# Nanobody mutations against the UPF0342 protein CN497_20185

The target is the UPF0342 protein CN497_20185, from Bacillaceae.

Target sequence: MDVNLYNMTHDFERVLRRSNEFKSLKNIYREVNADPETKKLFNKFHNLQIELQNKQMTGQKIMRDEIEEVQKIGEVVQKNEIIVRLTEAEQRMNILIMELSKIITKPLQELYGKFEER

Starting nanobody: EVQLLESGGGEVQPGGSLRLSCAASGFDFLLYTMSWYRQAPGKQREWVSYINPYGRPSYAESVKGRFTISRDNAKNTLYLQMSSLRAEDTAVYYCAKSKNPFLIVALIVNMDVWGQGTLVTVKP

In silico complex, binder last:
């Protein structure tokens, strides 16, 4: 019996969409969008974060006042109860992805793993 | 250029404490998420904790309440205070830097620079 990686990958996607981690993340994103002040704060931070990450990626300098602005907004963002719950849900999803990635990459780790130790 | 240098590992009895340090250089430390990972003999590397640029920590369930991550942006140094150590905490501990700055939440695939590691041994 031939193994089709794409068919198995589609089954995996369906199962992932039904996971508790994904459902929790989806629900808290709805909460963020349903609260106008939380949505505004999250969008402001998100837009600034993307802008500064794009500057880094394209080799543009990030000015001190831009760093100070994103740090100030980030401190407020991380204290917002709804956004904190979002980050916790994202972290649980990140851990799940990490564990799955370990399984998927295990053949390569076994082949090349000794070079990482150097 | 970019360097991460761990220290503070050693041997300790069960229930004991250690403090790990990671000296960072060659990049703007304060902008990045810094993380601790560990690798026990015969096992894959596992996430322990990270701290984002805004000062909020996150912990693996297995270490919550026993380990405390912190950072000193003035000294470009990351710390891991470990207490109530158990035999299963025996591992080489690695410091890691996120690839992208300004993250609130860091994915493990986002780590681009790793230290050499420091060995922590908890005697049976």
């Amino acid at each position: 019996m031939d193994v089709n990686l794409y068919n198995m990958t589609h089954d995996f996607e369906r199962v992932l969409r039904r996971s508790n981690e994904f459902k929790s993340l989806k629900n808290i994103y709805r909460e963020v969008n349903a609260d106008p002040e939380t949505k505004k704060l999250f969008n402001k931070f998100h837009n600034l974060q993307i802008e500064l990450q794009n500057k880094q990626m394209t080799g543009q300098k990030i000015m001190r006042d831009e760093i100070e602005e994103v740090q100030k907004i980030g401190e407020v963002v991380q204290k917002n109860e709804i956004i904190v719950r979002l980050t916790e849900a994202e972290q649980r999803m990140n851990i799940l992805i990490m564990e799955l990635s370990k399984i998927i990459t295990k053949p390569l780790q076994e082949l090349y793993g000794k070079f990482e130790e150097r | 250029e970019v360097q991460l240098l761990e220290s503070g590992g050693g041997e300790v009895q069960p229930g004991g404490s250690l403090r790990l340090s990671c000296a960072a250089s060659g990049f703007d430390f304060l902008l990045y998420t810094m993380s601790w990972y560990r690798q026990a003999p015969g096992k894959q590397r596992e996430w322990v904790s990270y701290i984002n640029p805004y000062g909020r920590p996150s912990y693996a369930e297995s270490v919550k309440g026993r380990f405390t991550i912190s950072r000193d942006n003035a000294k470009n140094t990351l710390y891991l205070q470990m207490s109530s150590l158990r035999a299963e905490d025996t591992a080489v501990y690695y410091c890691a830097k996120s690839k992208n700055p300004f993250l609130i939440v860091a994915l493990i695939v986002n780590m681009d620079v790793w230290g050499q590691g420091t060995l922590v041994t908890v005697k049976p």

Every structure and binding outcome here is computed, and none is measured.

## Round 1: Y32H, R56S and S58Q

With Y32H in CDR1 and R56S and S58Q in CDR2, the nanobody is far less likely to bind, by the model. In the starting design, binder Y32 hydrogen-bonds to target Q56. Binder R56 lies against target Q78 and V84 and bonds to the Q78 backbone, while binder S58 only grazes target Q91.

Serine cannot match arginine's reach, which may explain part of the loss. The variant has no reliable predicted placement, however, so no single mutation can be blamed.

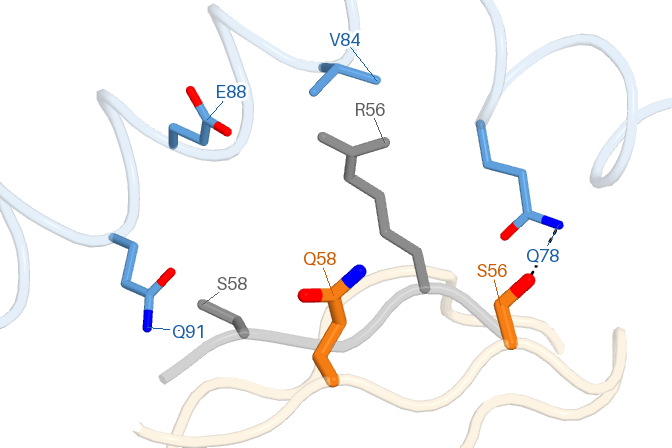
R56S and S58Q, with old side chains in gray, new ones in orange, and target Q78, V84, E88 and Q91 in blue. Dashes in these pictures mark polar contacts in a single prediction; only those that persist from model to model count as bonds in the text.

## Round 2: L103T

The CDR3 mutation L103T is predicted to be harmless, with no advantage over the starting design. Leucine and threonine both just brush target Q49 and Q53, and neighboring binder I104 gains contact with target V77. A side chain so lightly engaged can probably become smaller and more polar at little cost. The mutation is not kept.

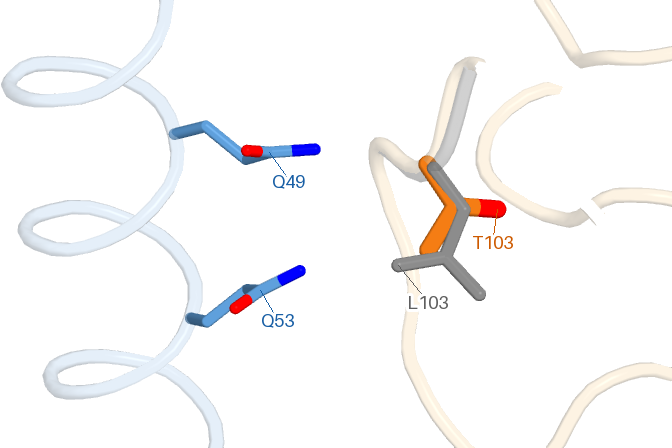
L103T beside target Q49 and Q53.

## Round 3: Y32F, S58R and F102L

Together, Y32F, S58R and the CDR3 mutation F102L are expected to reduce affinity. Y32F removes the hydroxyl from a residue that bonds to target Q56, and S58R puts a long, charged side chain near target Q91. F102L replaces a ring that rests on hydrophobic target L52, I62 and V70. The new complex is too uncertain to show which change matters, and the starting design stays.

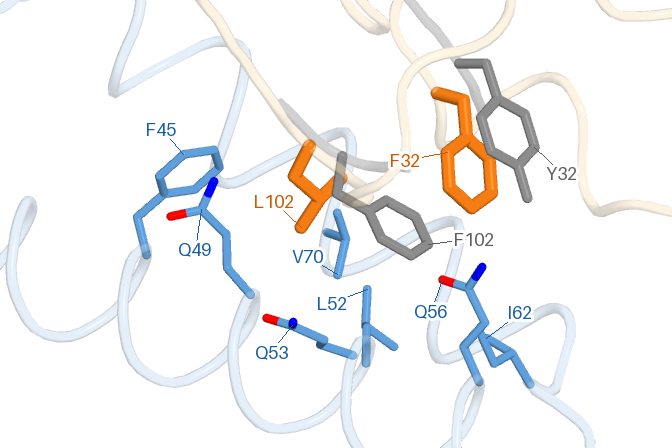
F102L and Y32F with target residues including L52, Q56, I62 and V70.

## Round 4: Y54W, L103F and I104M

Predicted binding is essentially unchanged by Y54W in CDR2 with L103F and I104M in CDR3, and they are not carried forward. Like the tyrosine, binder W54 covers target F45, G74 and Q78, although its hydrogen bond goes to the Q71 backbone instead of Q78. Binder M104 retains target F45 and T87 and adds V77, while binder F103 stays peripheral.

Conserving aromatic and hydrophobic character seems to preserve the fit. The hydrogen bonds from binder Y32, R56 and P101 disappear at no net cost, so they may be dispensable or offset by new contacts.

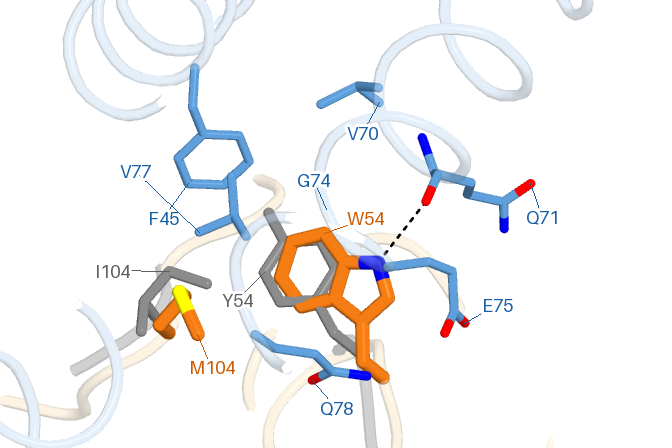
Y54W and I104M near target F45, Q71, G74, V77 and Q78.

## Round 5: Y32N, Y54L and R56H

The combination of Y32N, Y54L and R56H is predicted to be very harmful to the starting design. It removes the ring that lies across target F45, Q71, G74 and Q78, and shortens the side chains that reach target Q56 and V84. Lost reach in both CDR1 and CDR2 is a plausible cause, but there is no dependable model of the new contacts.

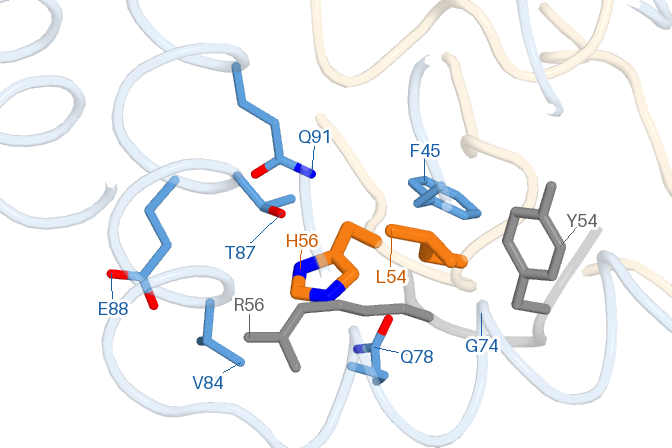
Y54L and R56H with target residues including F45, G74, Q78 and V84.

## Round 6: L30I, Y54P and R56N

Predicted binding is much weaker with L30I, Y54P and R56N than without them. Binder L30, in CDR1, only skims target I67 and Q71, so suspicion falls more on the CDR2 changes around target Q78. Proline lacks tyrosine's broad face and constrains the backbone, while asparagine is much shorter than arginine. This remains an inference, since the variant cannot be placed with confidence.

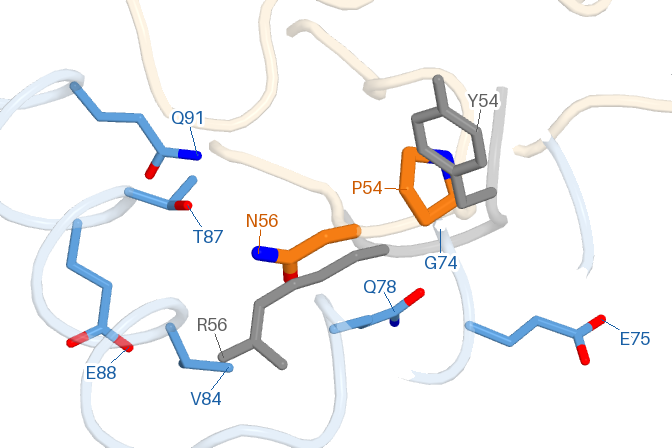
Y54P and R56N near target G74, E75, Q78 and V84.

## Round 7: L31Q, Y32L and P101A

L31Q and Y32L in CDR1, with P101A in CDR3, make the starting design less likely to bind, by the model. Originally, binder L31 makes a hydrophobic contact with target I67, binder Y32 bonds to target Q56, and binder P101 sits against target Q53 and Q56. Glutamine may suit the isoleucine poorly, and alanine may loosen the loop, but the predicted arrangement is too doubtful to check either idea.

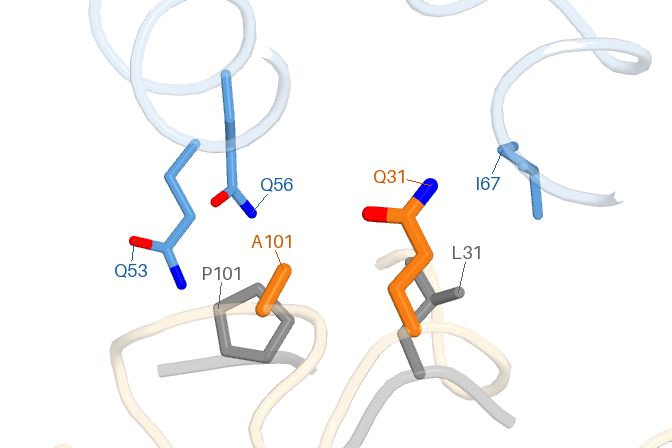
P101A and L31Q with target Q53, Q56 and I67.

## Round 8: Y54G, K99F and L107H

Y54G, combined with K99F and L107H in CDR3, is predicted to be harmful, so the starting design stands. Glycine removes the whole side chain that covers target F45 and G74. Binder K99 has no consistent partner to lose, and binder L107 leans on target N94. The missing ring is a reasonable suspect, although no trustworthy complex emerges to separate the effects.

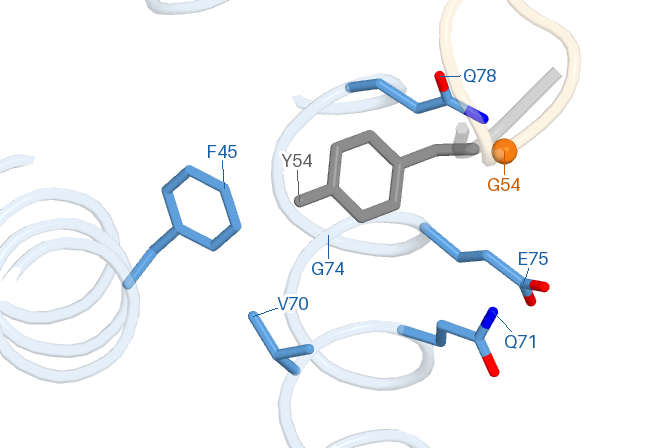
Y54G, with the variant laid onto the earlier design's pose, near target F45, Q71, G74 and Q78.

## Round 9: L31I, R56K and A106V

L31I, R56K and the CDR3 mutation A106V are expected to reduce affinity relative to the start. Isoleucine changes the shape offered to target I67, and valine adds bulk near target Q91 and N94. Lysine keeps the charge beside target Q78 and V84 but lacks arginine's flat guanidinium group. Shape may matter even when chemical class is conserved, though the variant's position on the target is unresolved.

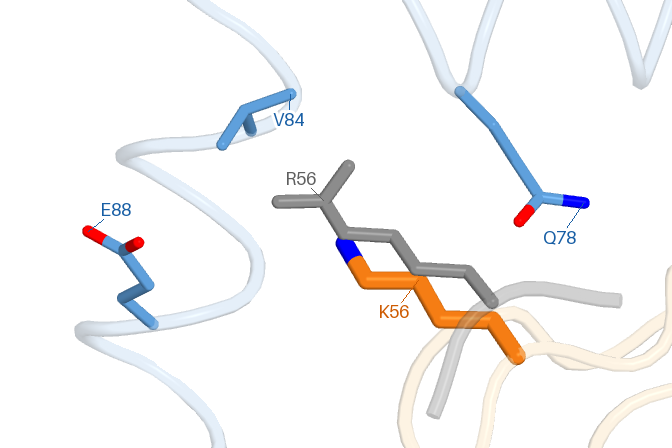
R56K beside target Q78, V84 and E88.

## Round 10: I108E

On its own, I108E in CDR3 is predicted to be helpful, and it gives a new best design so far. Binder I108 rests on target M98, whereas the glutamate has no stable target contact in this model. The contacts therefore do not explain the gain. A charged side chain may simply suit a partly exposed position.

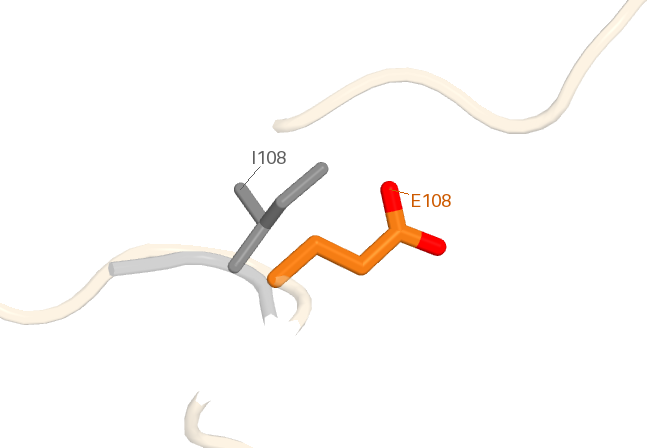
I108E, with the old binder laid onto the new pose and no target residue close enough to be drawn.

## Round 11: Y54F, P101V and V105S

Adding Y54F, P101V and V105S to the I108E design is expected to enhance affinity, and all three are kept. Binder F54 still covers target F45, Q71, G74 and Q78, with a backbone hydrogen bond to Q78. This suggests that the ring matters more than the hydroxyl.

In CDR3, V101 retains proline's contacts with target Q53 and Q56 and adds a backbone bond to target Q49, perhaps through the amide hydrogen that proline lacks. Binder S105 gives up valine's packing on target T87 and E88 and its backbone bond to Q91. Nearby, binder N100 gains a bond to target Q53, while binder F102 loses its bond to target Q49. The gain belongs to the set as a whole.

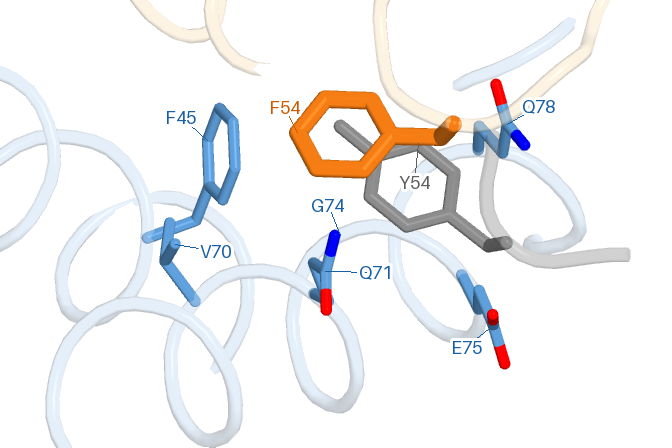
Y54F with target residues including F45, Q71, G74 and Q78.

## Round 12: F54V, G55Q and N100H

With F54V, G55Q and N100H, predicted binding is weaker than for the best design so far. Binder V54 still touches the target helix from Q71 to Q78 but no longer reaches F45. Binder Q55, in CDR2, finds no lasting partner where glycine grazed target Q78. Binder H100 stays against target Q53 without asparagine's hydrogen bond. The lost aromatic contact and the lost bond could both contribute.

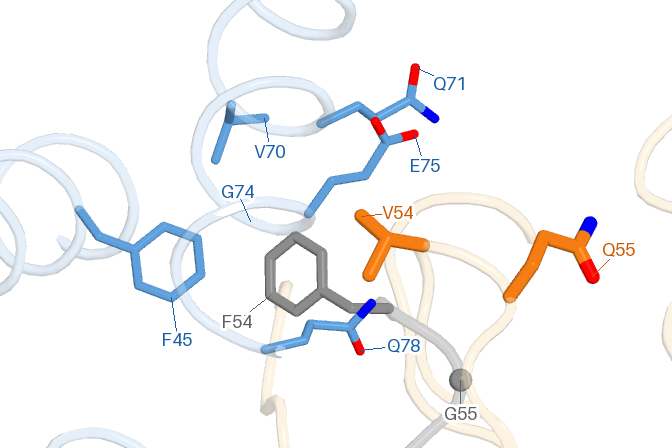
F54V and G55Q near target F45, Q71, G74, E75 and Q78.

## Round 13: F102L, I104L and L107N

The CDR3 mutations F102L, I104L and L107N make the nanobody more likely to bind, by the model, and join the best design so far. Where F102 touches target L52, I67 and V70, the leucine settles against target F45, L48, Q49 and V70, with a backbone bond to Q49. Binder L104 keeps target F45 and V77 and adds T87. Binder N107 adds a hydrogen bond to the existing contact with target N94, a natural pairing of amides. Binder D28 also gains a bond to target Q56.

Each change looks chemically suitable, but none is tested alone. F102L also appears in the unfavorable round 3 set, so that loss may reflect its companions or the different background.

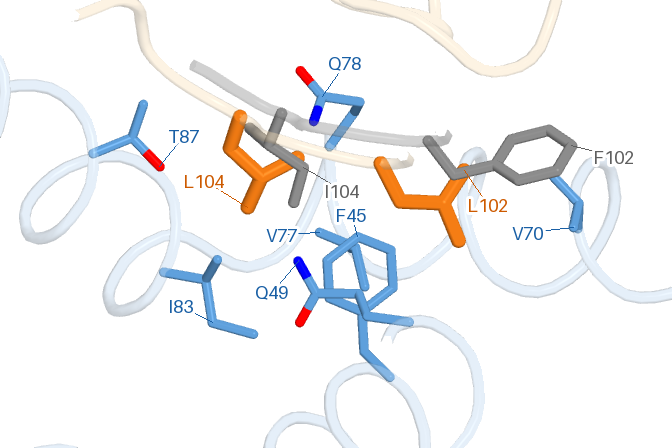
F102L and I104L with target residues including F45, Q49, V70, V77 and T87.

## Round 14: L102H

The single mutation L102H is expected to reduce affinity sharply and is dropped. Histidine only grazes target Q49, losing leucine's packing on F45, L48 and V70 along with the backbone bond. Binder D28 and L31 also lose their respective contacts with target Q56 and V70. A polar ring probably fits poorly in this hydrophobic patch, and here the effect can be assigned to one position.

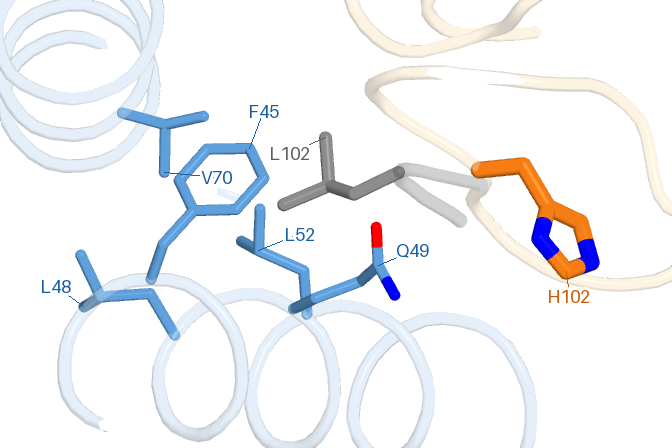
L102H among target F45, L48, Q49, L52 and V70.

## Round 15: N100E, L102V and N107Y

N100E, L102V and N107Y are predicted to be harmful to the best design so far. Binder E100 still lies against target Q53. The shorter V102 keeps target F45, Q49 and V70 but loses L48 and its backbone bond to Q49. Binder Y107 touches target Q91 and N94 without asparagine's hydrogen bond. New bonds from binder S58 and V101 apparently do not make up for these losses.

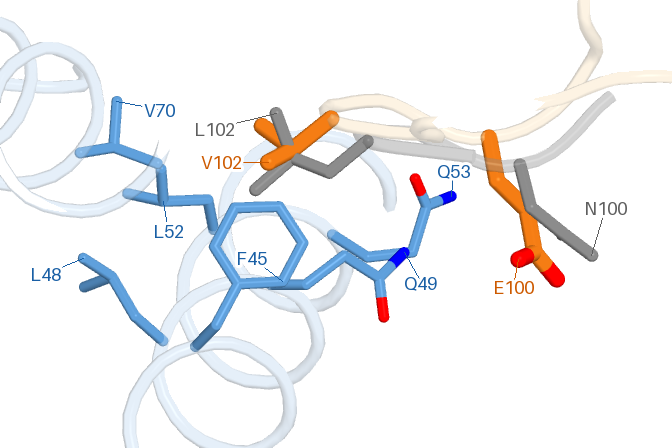
L102V and N100E near target F45, L48, Q49, Q53 and V70.

## Round 16: S58N

S58N leaves the nanobody about as likely to bind, by the model, and is not adopted. Serine and asparagine each make only glancing contact with target Q91, so this modest polar exchange seems to have little to gain or disturb.

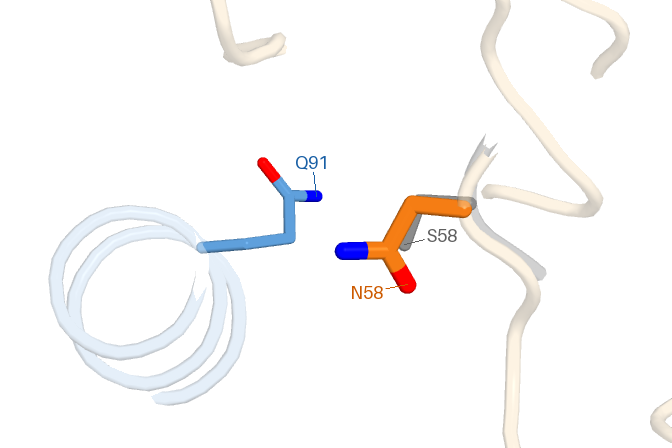
S58N beside target Q91.

## Round 17: Y50S, L104V and E108F

Predicted binding is far weaker when Y50S, L104V and E108F are added to the best design so far. In CDR2, S50 loses tyrosine's contact with target Q91. Binder V104 retains target F45 but loses V77 and T87. Binder F108 merely brushes target N94, whereas E108 in this background rests on target M98.

Binder W47 also loses target Q91, and binder A106 loses its backbone bonds to target Q91 and N94. The smaller side chains may undermine a wider stretch of the interface, though F108 could share the blame.

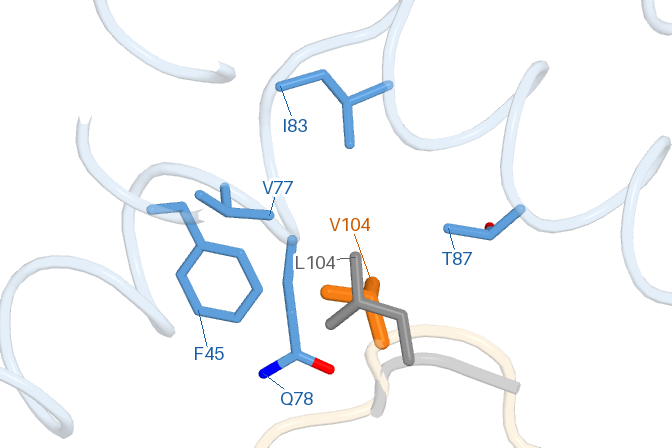
L104V with target F45, V77, Q78, I83 and T87.

## The design with Y54F, P101V, F102L, I104L, V105S, L107N and I108E

The best design overall comes from round 13 and includes the mutations of rounds 10 and 11. Its predicted binding is far stronger than that of the start, and its interface is modelled with confidence.

Final nanobody: EVQLLESGGGEVQPGGSLRLSCAASGFDFLLYTMSWYRQAPGKQREWVSYINPFGRPSYAESVKGRFTISRDNAKNTLYLQMSSLRAEDTAVYYCAKSKNVLLLSANEVNMDVWGQGTLVTVKP

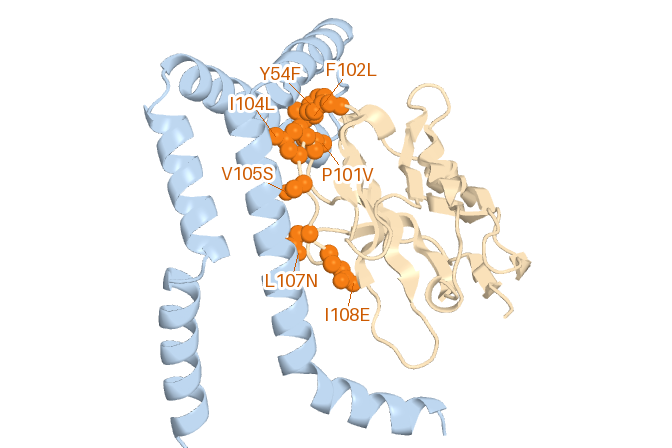
The whole final complex, with the target in pale blue, the binder in pale orange and side chains that differ from the start as orange spheres.

## What this target wants from a binder

The predictions favor hydrophobic coverage around target F45, supplied by binder positions 54, 102 and 104. Position 54 does best with an aromatic ring: phenylalanine, tyrosine and tryptophan are all accommodated, while every set that removes the ring fares worse. Leucine is favored at 102, where it reaches target L48 and V70. At 104, leucine or methionine spans target F45, V77 and T87.

Around this core, the favored design meets the target's amides with hydrogen bonds. Binder D28 and Y32 bond to target Q56, binder N107 to target N94, and the CDR3 backbone to target Q49, Q53, Q91 and N94. Binder W47 and Y50 lie against target Q91, and the binder's framework residues Q44 and R45 engage target K102. Glutamate is preferred to isoleucine at binder 108 for unclear reasons, while binder 103 tolerates varied side chains and 58 accepts asparagine.

The predictions argue most directly against histidine at binder 102. They also discourage valine at 102 or 104, a small residue at 50, and replacing Y32 or R56, although those warnings rest only on combined mutations.